# Shaping a minibinder for an FHA domain-containing protein

The target, an FHA domain-containing protein from Ilumatobacter sp.: MPSAGRWRPRRDLGRRVGVALALTASLAGAVACSSDEAPPSAPDGTTRPAAAAGPPPKHRAKRGVPTRLVVLQPRVRKGSAYPIGVEITLGRAPSCSIGLPDDTFASQLHARVFTQDGGVWVEDLGSTNGTHLNGGRVTAPTALVQGDRVQVGNTIFEAQ

The starting binder, 63 residues in three helices: MSEYERQREYQRVVFGEFYRLRQQLDPNSPEMRQRMRVMHAVDRADPETIEEVYRELRRALQQ

Co-folded model of the target and the binder:
């Protein structure tokens, strides 16, 4: 087919300009002048009496460090297993280790699961709908143990 | 290469590079916040926007 006449107004002109500027800053590694919007740093520094409330340190080790994610839902993908290794990414983008191209509630870059310091962690990558661990929203890198359930979009994984 | 496959390649490069750049930044920096805004803006962008982002990324990386 011949190409359509390219009258096209550049749709999203304001948005396109914003994207180009942000990408340029990101690619150049721009030294952004950080805003000092940091919250007041009042780290409590308070040492909680560990003896009064501290569980034994080995409780989490007894649950086991997961080595793979296994899909529980949707049904068509149930049972698919993905080894974690050093790091895997989850999302709709083709660059992700666990592709979710048909999950319309997942972001392109949704979450990652990675190994660090002998543990395995899940981190949300700024997804629109959030990453949920056992029903709770993940707001920072959070440790996984075997049996945990991680939800990305409409896809639910079990750490094994 | 079909138009579908071309768009998938643009997405692969764009979001792959976005992830790599994300790993270089302090999670609490203003640069990280800006990158999150950009990622949200392109998450469901139409194919033309994704292609433009791809071309800008390629140009900047070759500079």
């Amino acid at each position: 087919m011949p190409s359509a006449g390219r009258w096209r107004p550049r749709r999203d002109l304001g948005r396109r300009v914003g994207v180009a500027l942000a990408l340029t800053a990101s690619l150049a590694g721009a030294v952004a002048c950080s805003s000092d919007e940091a919250p007041p740093s009042a780290p409590d520094g308070t040492t909680r009496p560990a003896a009064a409330a501290g569980p034994p340190p080995k409780h989490r080790a007894k649950r086991g460090v997961p080595t793979r994610l296994v899909v529980l839902q949707p049904r068509v993908r149930k049972g698919s297993a993905y080894p974690i290794g050093v790091e895997i990414t989850l999302g709709r983008a083709p660059s992700c280790s666990i592709g979710l191209p048909d999950d319309t509630f997942a972001s392109q870059l949704h979450a990652r699961v990675f190994t660090q310091d002998g543990g395995v962690w899940v981190e949300d990558l700024g997804s629109t709908n959030g990453t949920h661990l056992n029903g709770g929203r993940v707001t920072a890198p959070t440790a996984l143990v075997q049996g945990d359930r991680v939800q990305v979009g409409n896809t639910i994984f079990e750490a094994q | 290469m079909s138009e579908y496959e071309r768009q998938r390649e643009y997405q692969r490069v764009v979001f792959g590079e976005f992830y790599r750049l994300r790993q270089q930044l302090d999670p609490n920096s203003p640069e990280m916040r800006q990158r999150m805004r950009v990622m949200h803006a392109v998450d469901r962008a139409d194919p033309e926007t994704i292609e433009e982002v791809y071309r800008e990324l390629r140009r900047a990386l070759q500079q």

The site includes target loops bearing Arg92 to Ser95, Thr104 to Leu109 and Leu125 to Ser127, strands bearing Glu87, Arg112 and Glu123, and a helical stretch near the N-terminus. All structures and changes in binding described here come from a computer model, not from measurement. Each round alters the reference, the best design so far, and is compared with it.

## The target's loops

What does F15H+V53L do to the starting binder?

Predicted affinity is much lower. Binder Phe15 originally rests against target Ala93, Gln108 and Leu109, and binder Val53 against target Leu23. The variant cannot be placed reliably on the target, and neither substitution can be blamed separately.

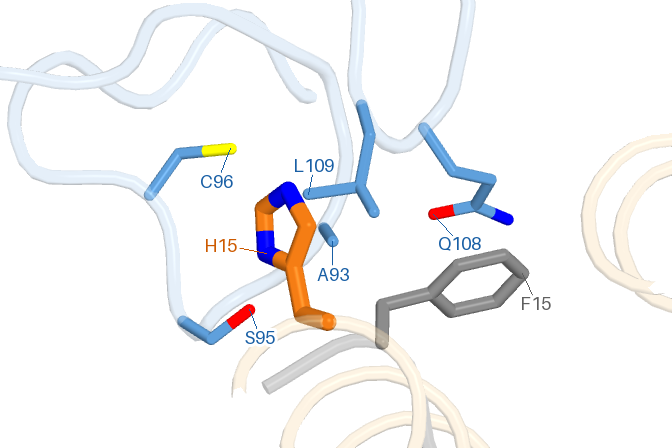
F15H overlaid on the earlier pose near target Ala93, Gln108 and Leu109, with the old side chain gray, the new one orange and target residues blue. Dashes in these pictures mark polar contacts in a single prediction; the text follows the consensus of the predictions, so the two can differ.

How does R44H fare, in the binder loop after helix 2?

Predicted affinity is lower. Binder Arg44 hydrogen-bonds to the backbone of target Thr104, despite lying near the similarly charged target Arg92. In a shifted pose, His44 bonds to Arg92 instead. The backbone bond may be worth more than relief from repulsion.

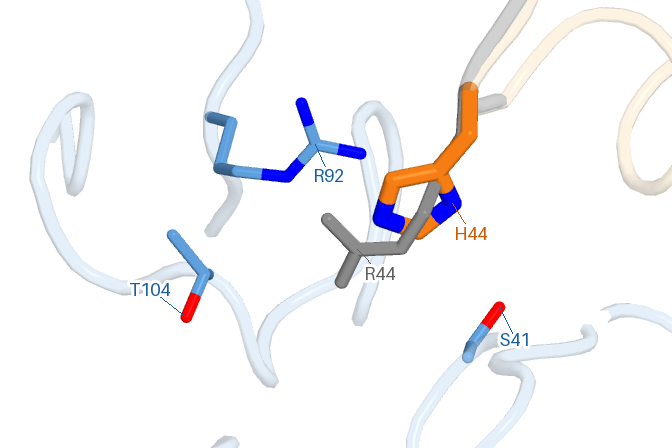
R44H with target Arg92 and Thr104.

What about H40R, on helix 2?

The model finds this design more likely to bind, and it becomes the reference. Binder His40 touches target Gly126 and bonds to its backbone, whereas Arg40 has no consistent partner here. The binder moves, and its Val53 leaves target Leu23. These contacts do not explain the gain.

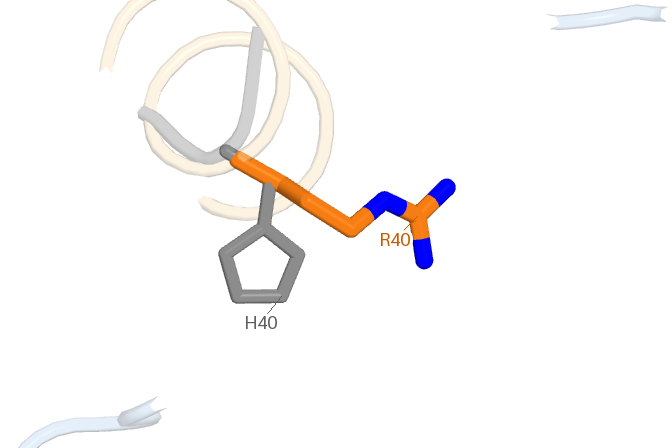
H40R, with no target residue near enough to draw.

## The target's helical stretch

What follows from E56A, on helix 3?

Predicted affinity is higher, so Ala56 is carried forward. Binder Glu56 lies against target Leu23, while alanine makes no lasting contact. As the pose adjusts, binder Phe18 meets Leu23 and binder Met36 leaves target Gly126. Removing a charge from beside a hydrophobic side chain may be what helps.

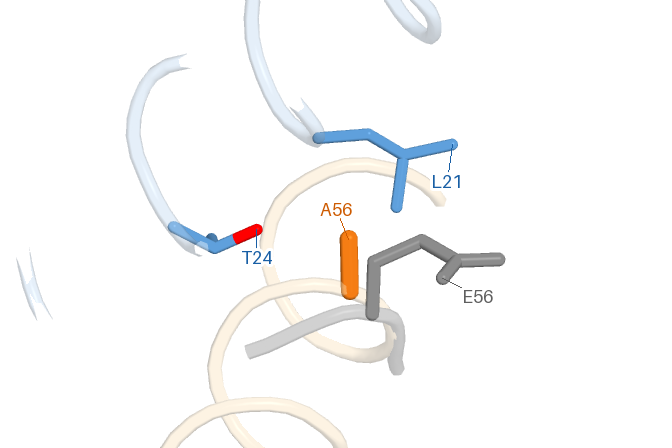
E56A with target Leu21 and Thr24.

## The strands and Leu109

How does the model respond to Q23R, on helix 1?

It makes the design far less likely to bind. Binder Gln23 only grazes target Glu87 and Arg112. Arginine forms a salt bridge with Glu87, but brings its positive charge close to Arg112, and the pose changes. Repulsion or displacement may outweigh the new bridge.

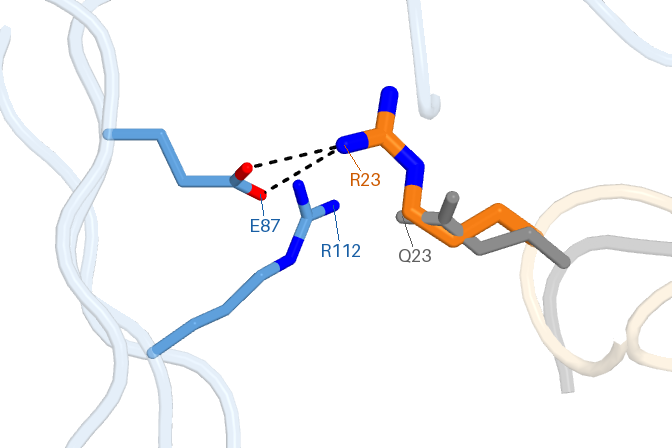
Q23R with target Glu87 and Arg112.

What happens with Y19W, one turn earlier?

Predicted affinity is much lower. Binder Tyr19 hydrogen-bonds to target Glu87 and nestles against Thr89, Leu109 and Leu125. With tryptophan, no dependable pose emerges. The larger ring lacks the hydroxyl and probably fits this surface poorly.

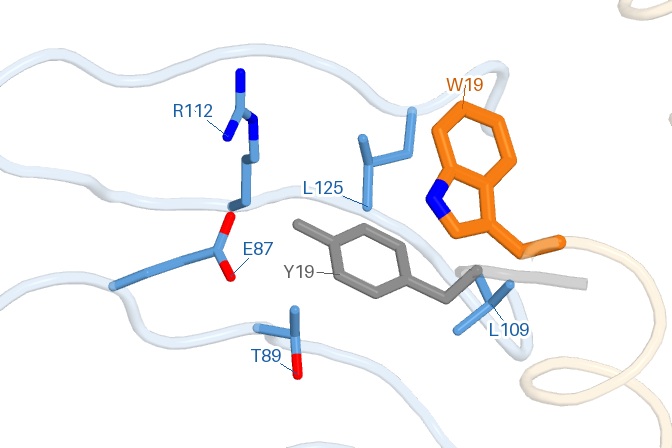
Y19W overlaid on the earlier pose, with target Glu87, Thr89, Leu109, Arg112 and Leu125.

And M39Q, on helix 2?

By the model, binding is much less likely. Like Met39, binder Gln39 touches target Leu109, and it adds hydrogen bonds to the backbones of Leu109 and Leu125. But the binder shifts: its Phe15 loses Leu109, its Phe18 loses target Leu23, and its Asp43 loses a backbone bond to target Arg92. Fresh contacts with the target's helical stretch apparently do not compensate.

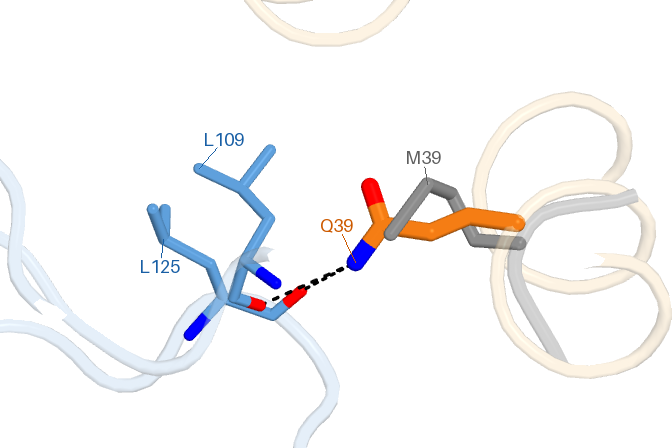
M39Q with target Leu109 and Leu125.

## The binder's second and third helices

What is the effect of R59H, on helix 3?

Predicted affinity is essentially unchanged, and the reference stays. The pose moves, but neither side chain holds a contact with the target, which may be why the exchange matters little.

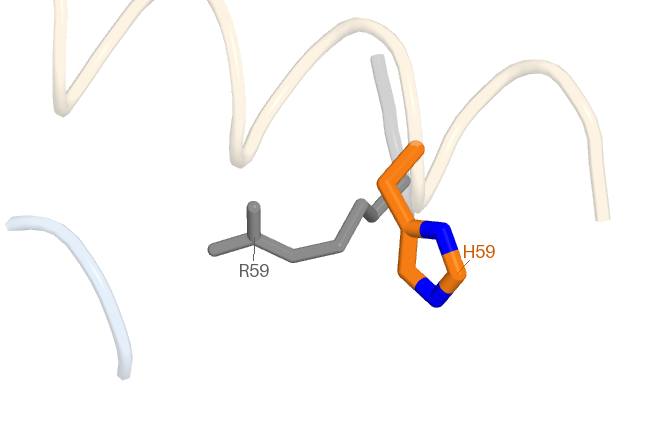
R59H, with no target residue within drawing range.

What does M39Q+R44H give?

Predicted affinity is lower, though the loss is milder than with M39Q alone. Binder Gln39 touches target Leu109 and bonds to the Leu125 backbone, while His44 again trades the target's Thr104 backbone for Arg92. In the altered pose, binder Asp43 gains bonds to target Ser107 and Thr128, yet the pair is not kept.

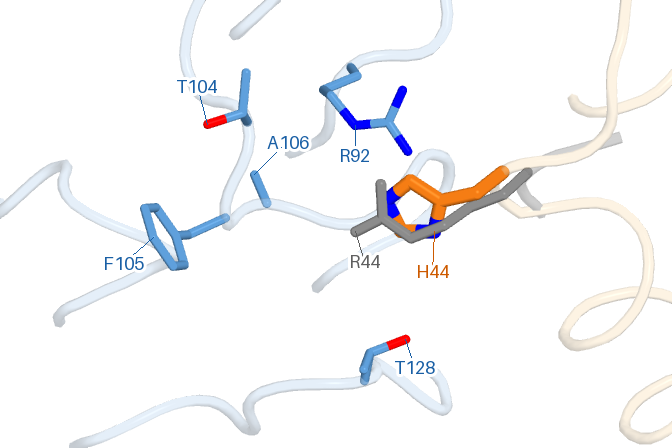
R44H with target Arg92, Thr104 and Phe105.

Where does R35L+M39Q lead?

To higher predicted affinity, and both substitutions join the reference. Binder Arg35 only brushes target Leu109, and Leu35 has no regular partner. Gln39 again touches Leu109 and bonds to the Leu125 backbone. Binder Gly16 gains a backbone bond to target Ser95, Tyr19 reaches target Arg112, and Gln24 meets target Leu13. Binder Arg22 no longer sits near the positive Arg112.

Since M39Q alone does badly on the same reference, Leu35 changes the outcome when Gln39 is present, perhaps by letting it bond without unseating the binder. R35L is never tested alone, so whether Gln39 itself helps is unknown.

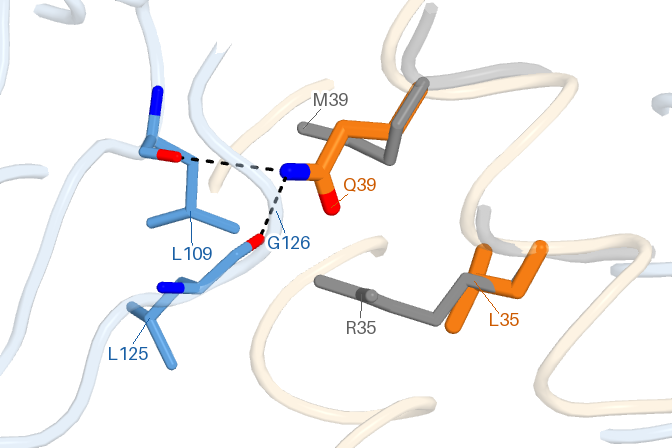
R35L+M39Q with target Leu109, Leu125 and Gly126.

## Around Ala93 and Gln108

How does F15I compare, on helix 1?

The design is far less likely to bind, according to the model. Binder Ile15 touches the same target residues as phenylalanine: Ala93, Gln108 and Leu109. However, the pose slips, breaking backbone-mediated bonds from binder Gly16 to target Ser95, Arg40 to Gly126 (present in this reference), and Asp43 to Arg92. A branched side chain seems unable to seat the binder as the flat ring does.

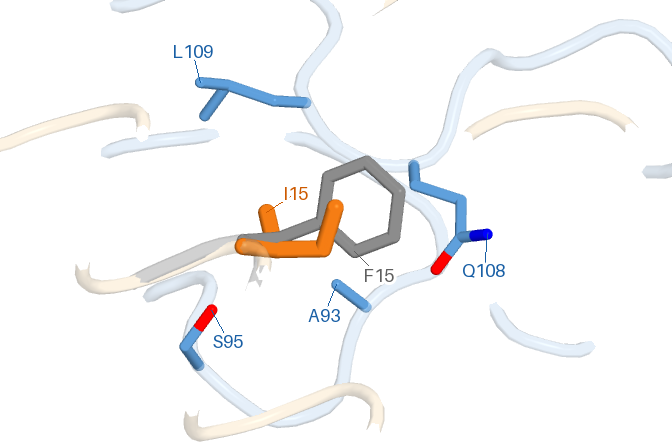
F15I with target Ala93, Ser95, Gln108 and Leu109.

What comes of Q34E+D43Y, on helix 2?

Predicted affinity is far lower, and the model finds no convincing arrangement. Binder Gln34 has no stable target contact, whereas Asp43 forms a salt bridge with target Arg92, hydrogen-bonds with Arg92 and Gln108, and touches Ser107. Losing that network is the likelier cause, although the substitutions are not separated.

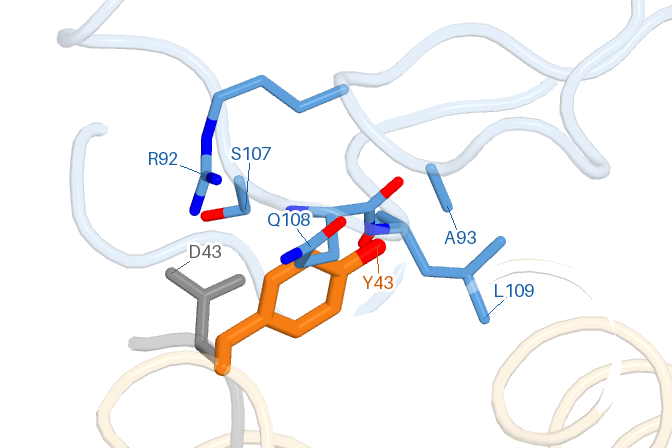
D43Y overlaid on the earlier pose, with target Arg92, Ser107 and Gln108.

What if helix 1 carries F15N?

Binding becomes much less likely in the model, which offers no trustworthy pose. Small, polar asparagine presumably cannot cover target Ala93, Gln108 and Leu109 as binder Phe15 does. This agrees with the isoleucine result in suggesting that the ring's size and shape matter.

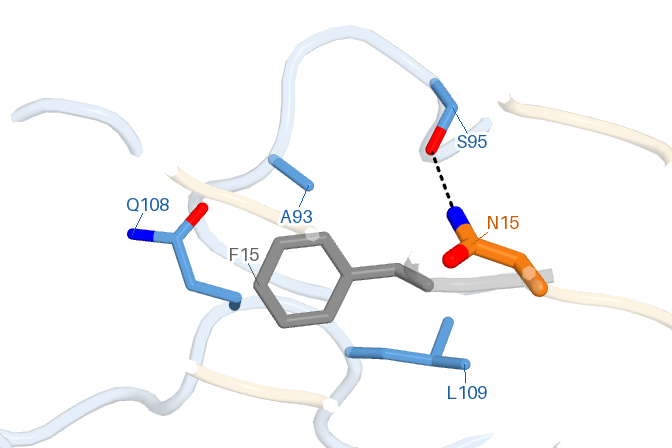
F15N with target Ala93, Ser95, Gln108 and Leu109.

## The side toward Leu23 and Leu27

What does F18V change, on helix 1?

Predicted affinity stays about level, so Phe18 remains. In the reference it scarcely reaches target Leu109, while valine packs against it. Meanwhile, binder Arg22 loses its salt bridge to target Glu123, Arg40 its bond to Gly126, and Asp43 its packing on Gln108. Gains and losses may cancel.

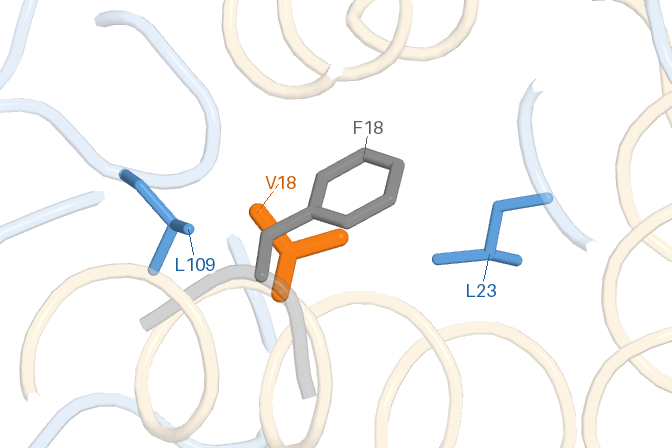
F18V with target Leu23 and Leu109.

How about V38I, on helix 2?

The design is about as likely to bind, by the model, and the reference stands. Binder Val38 rests on target Thr24, while isoleucine just skims Leu23. The pose shifts, parting binder Gln24 from target Leu13 and Val53 from Leu27. That this costs so little suggests these contacts are secondary.

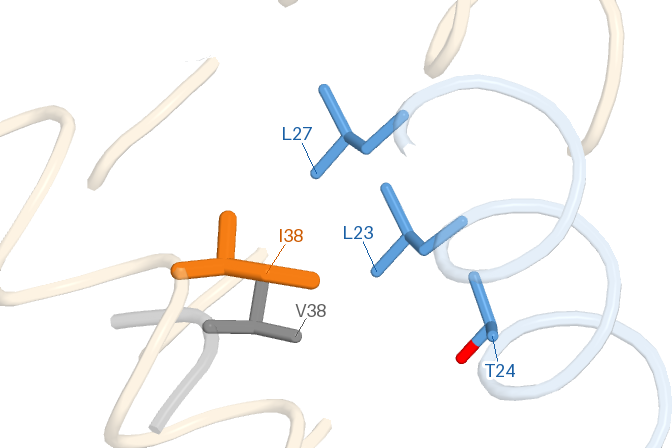
V38I with target Leu23, Thr24 and Leu27.

What results from Q23H+A56L?

Predicted affinity hardly moves, and neither substitution is adopted. Binder His23 gives up glutamine's faint contact with target Glu87 and Arg112. Binder Leu56 reaches target Leu27, which alanine does not, and Arg22 gains a bond to the target's Leu125 backbone. The individual effects cannot be told apart.

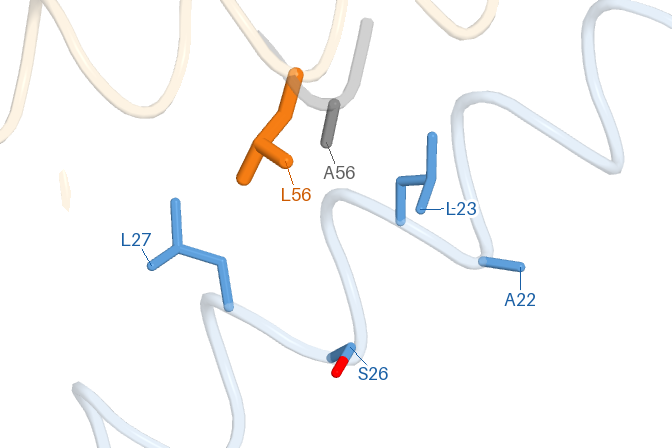
A56L with target Leu23, Ser26 and Leu27.

## The whole interface

Which design comes out best?

It carries R35L+M39Q+H40R+E56A, with much higher predicted affinity than the start and a confidently modelled interface.

Its sequence: MSEYERQREYQRVVFGEFYRLRQQLDPNSPEMRQLMRVQRAVDRADPETIEEVYRALRRALQQ

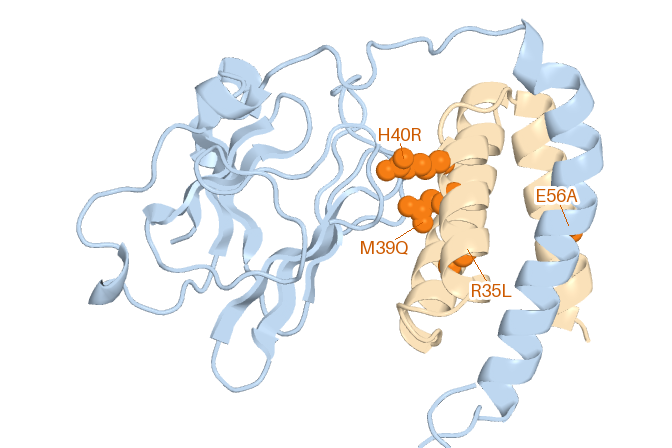
The final complex, with the target pale blue, the binder pale orange and the substituted side chains as orange spheres.

What does this target want from a binder?

On helix 1, the predictions favor phenylalanine at 15 against target Ala93, Gln108 and Leu109, and tyrosine at 19 bonding to target Glu87. Binder Arg8, Gln11 and Arg12 gather around target Pro94, Gly16 bonds to Ser95, and Arg22 pairs with Glu123, though none of these is varied.

On helix 2 and the next loop, they favor polar side chains that reach the target's backbone: Gln39 to Leu125, provided Leu35 accompanies it; Arg40 to Gly126 and Ser127; and Arg44 to Thr104. Acidic Asp43 appears to anchor this region at target Arg92 and Gln108.

Toward the target's helices, the model prefers alanine to glutamate at binder position 56 and tolerates the changes tried at 18, 38 and 59. It disfavors isoleucine or asparagine at 15, tryptophan at 19, arginine at 23, histidine at 44, and glutamine at 39 while Arg35 remains. An added hydrogen bond or salt bridge is no sure gain when the rest of the binder moves with it.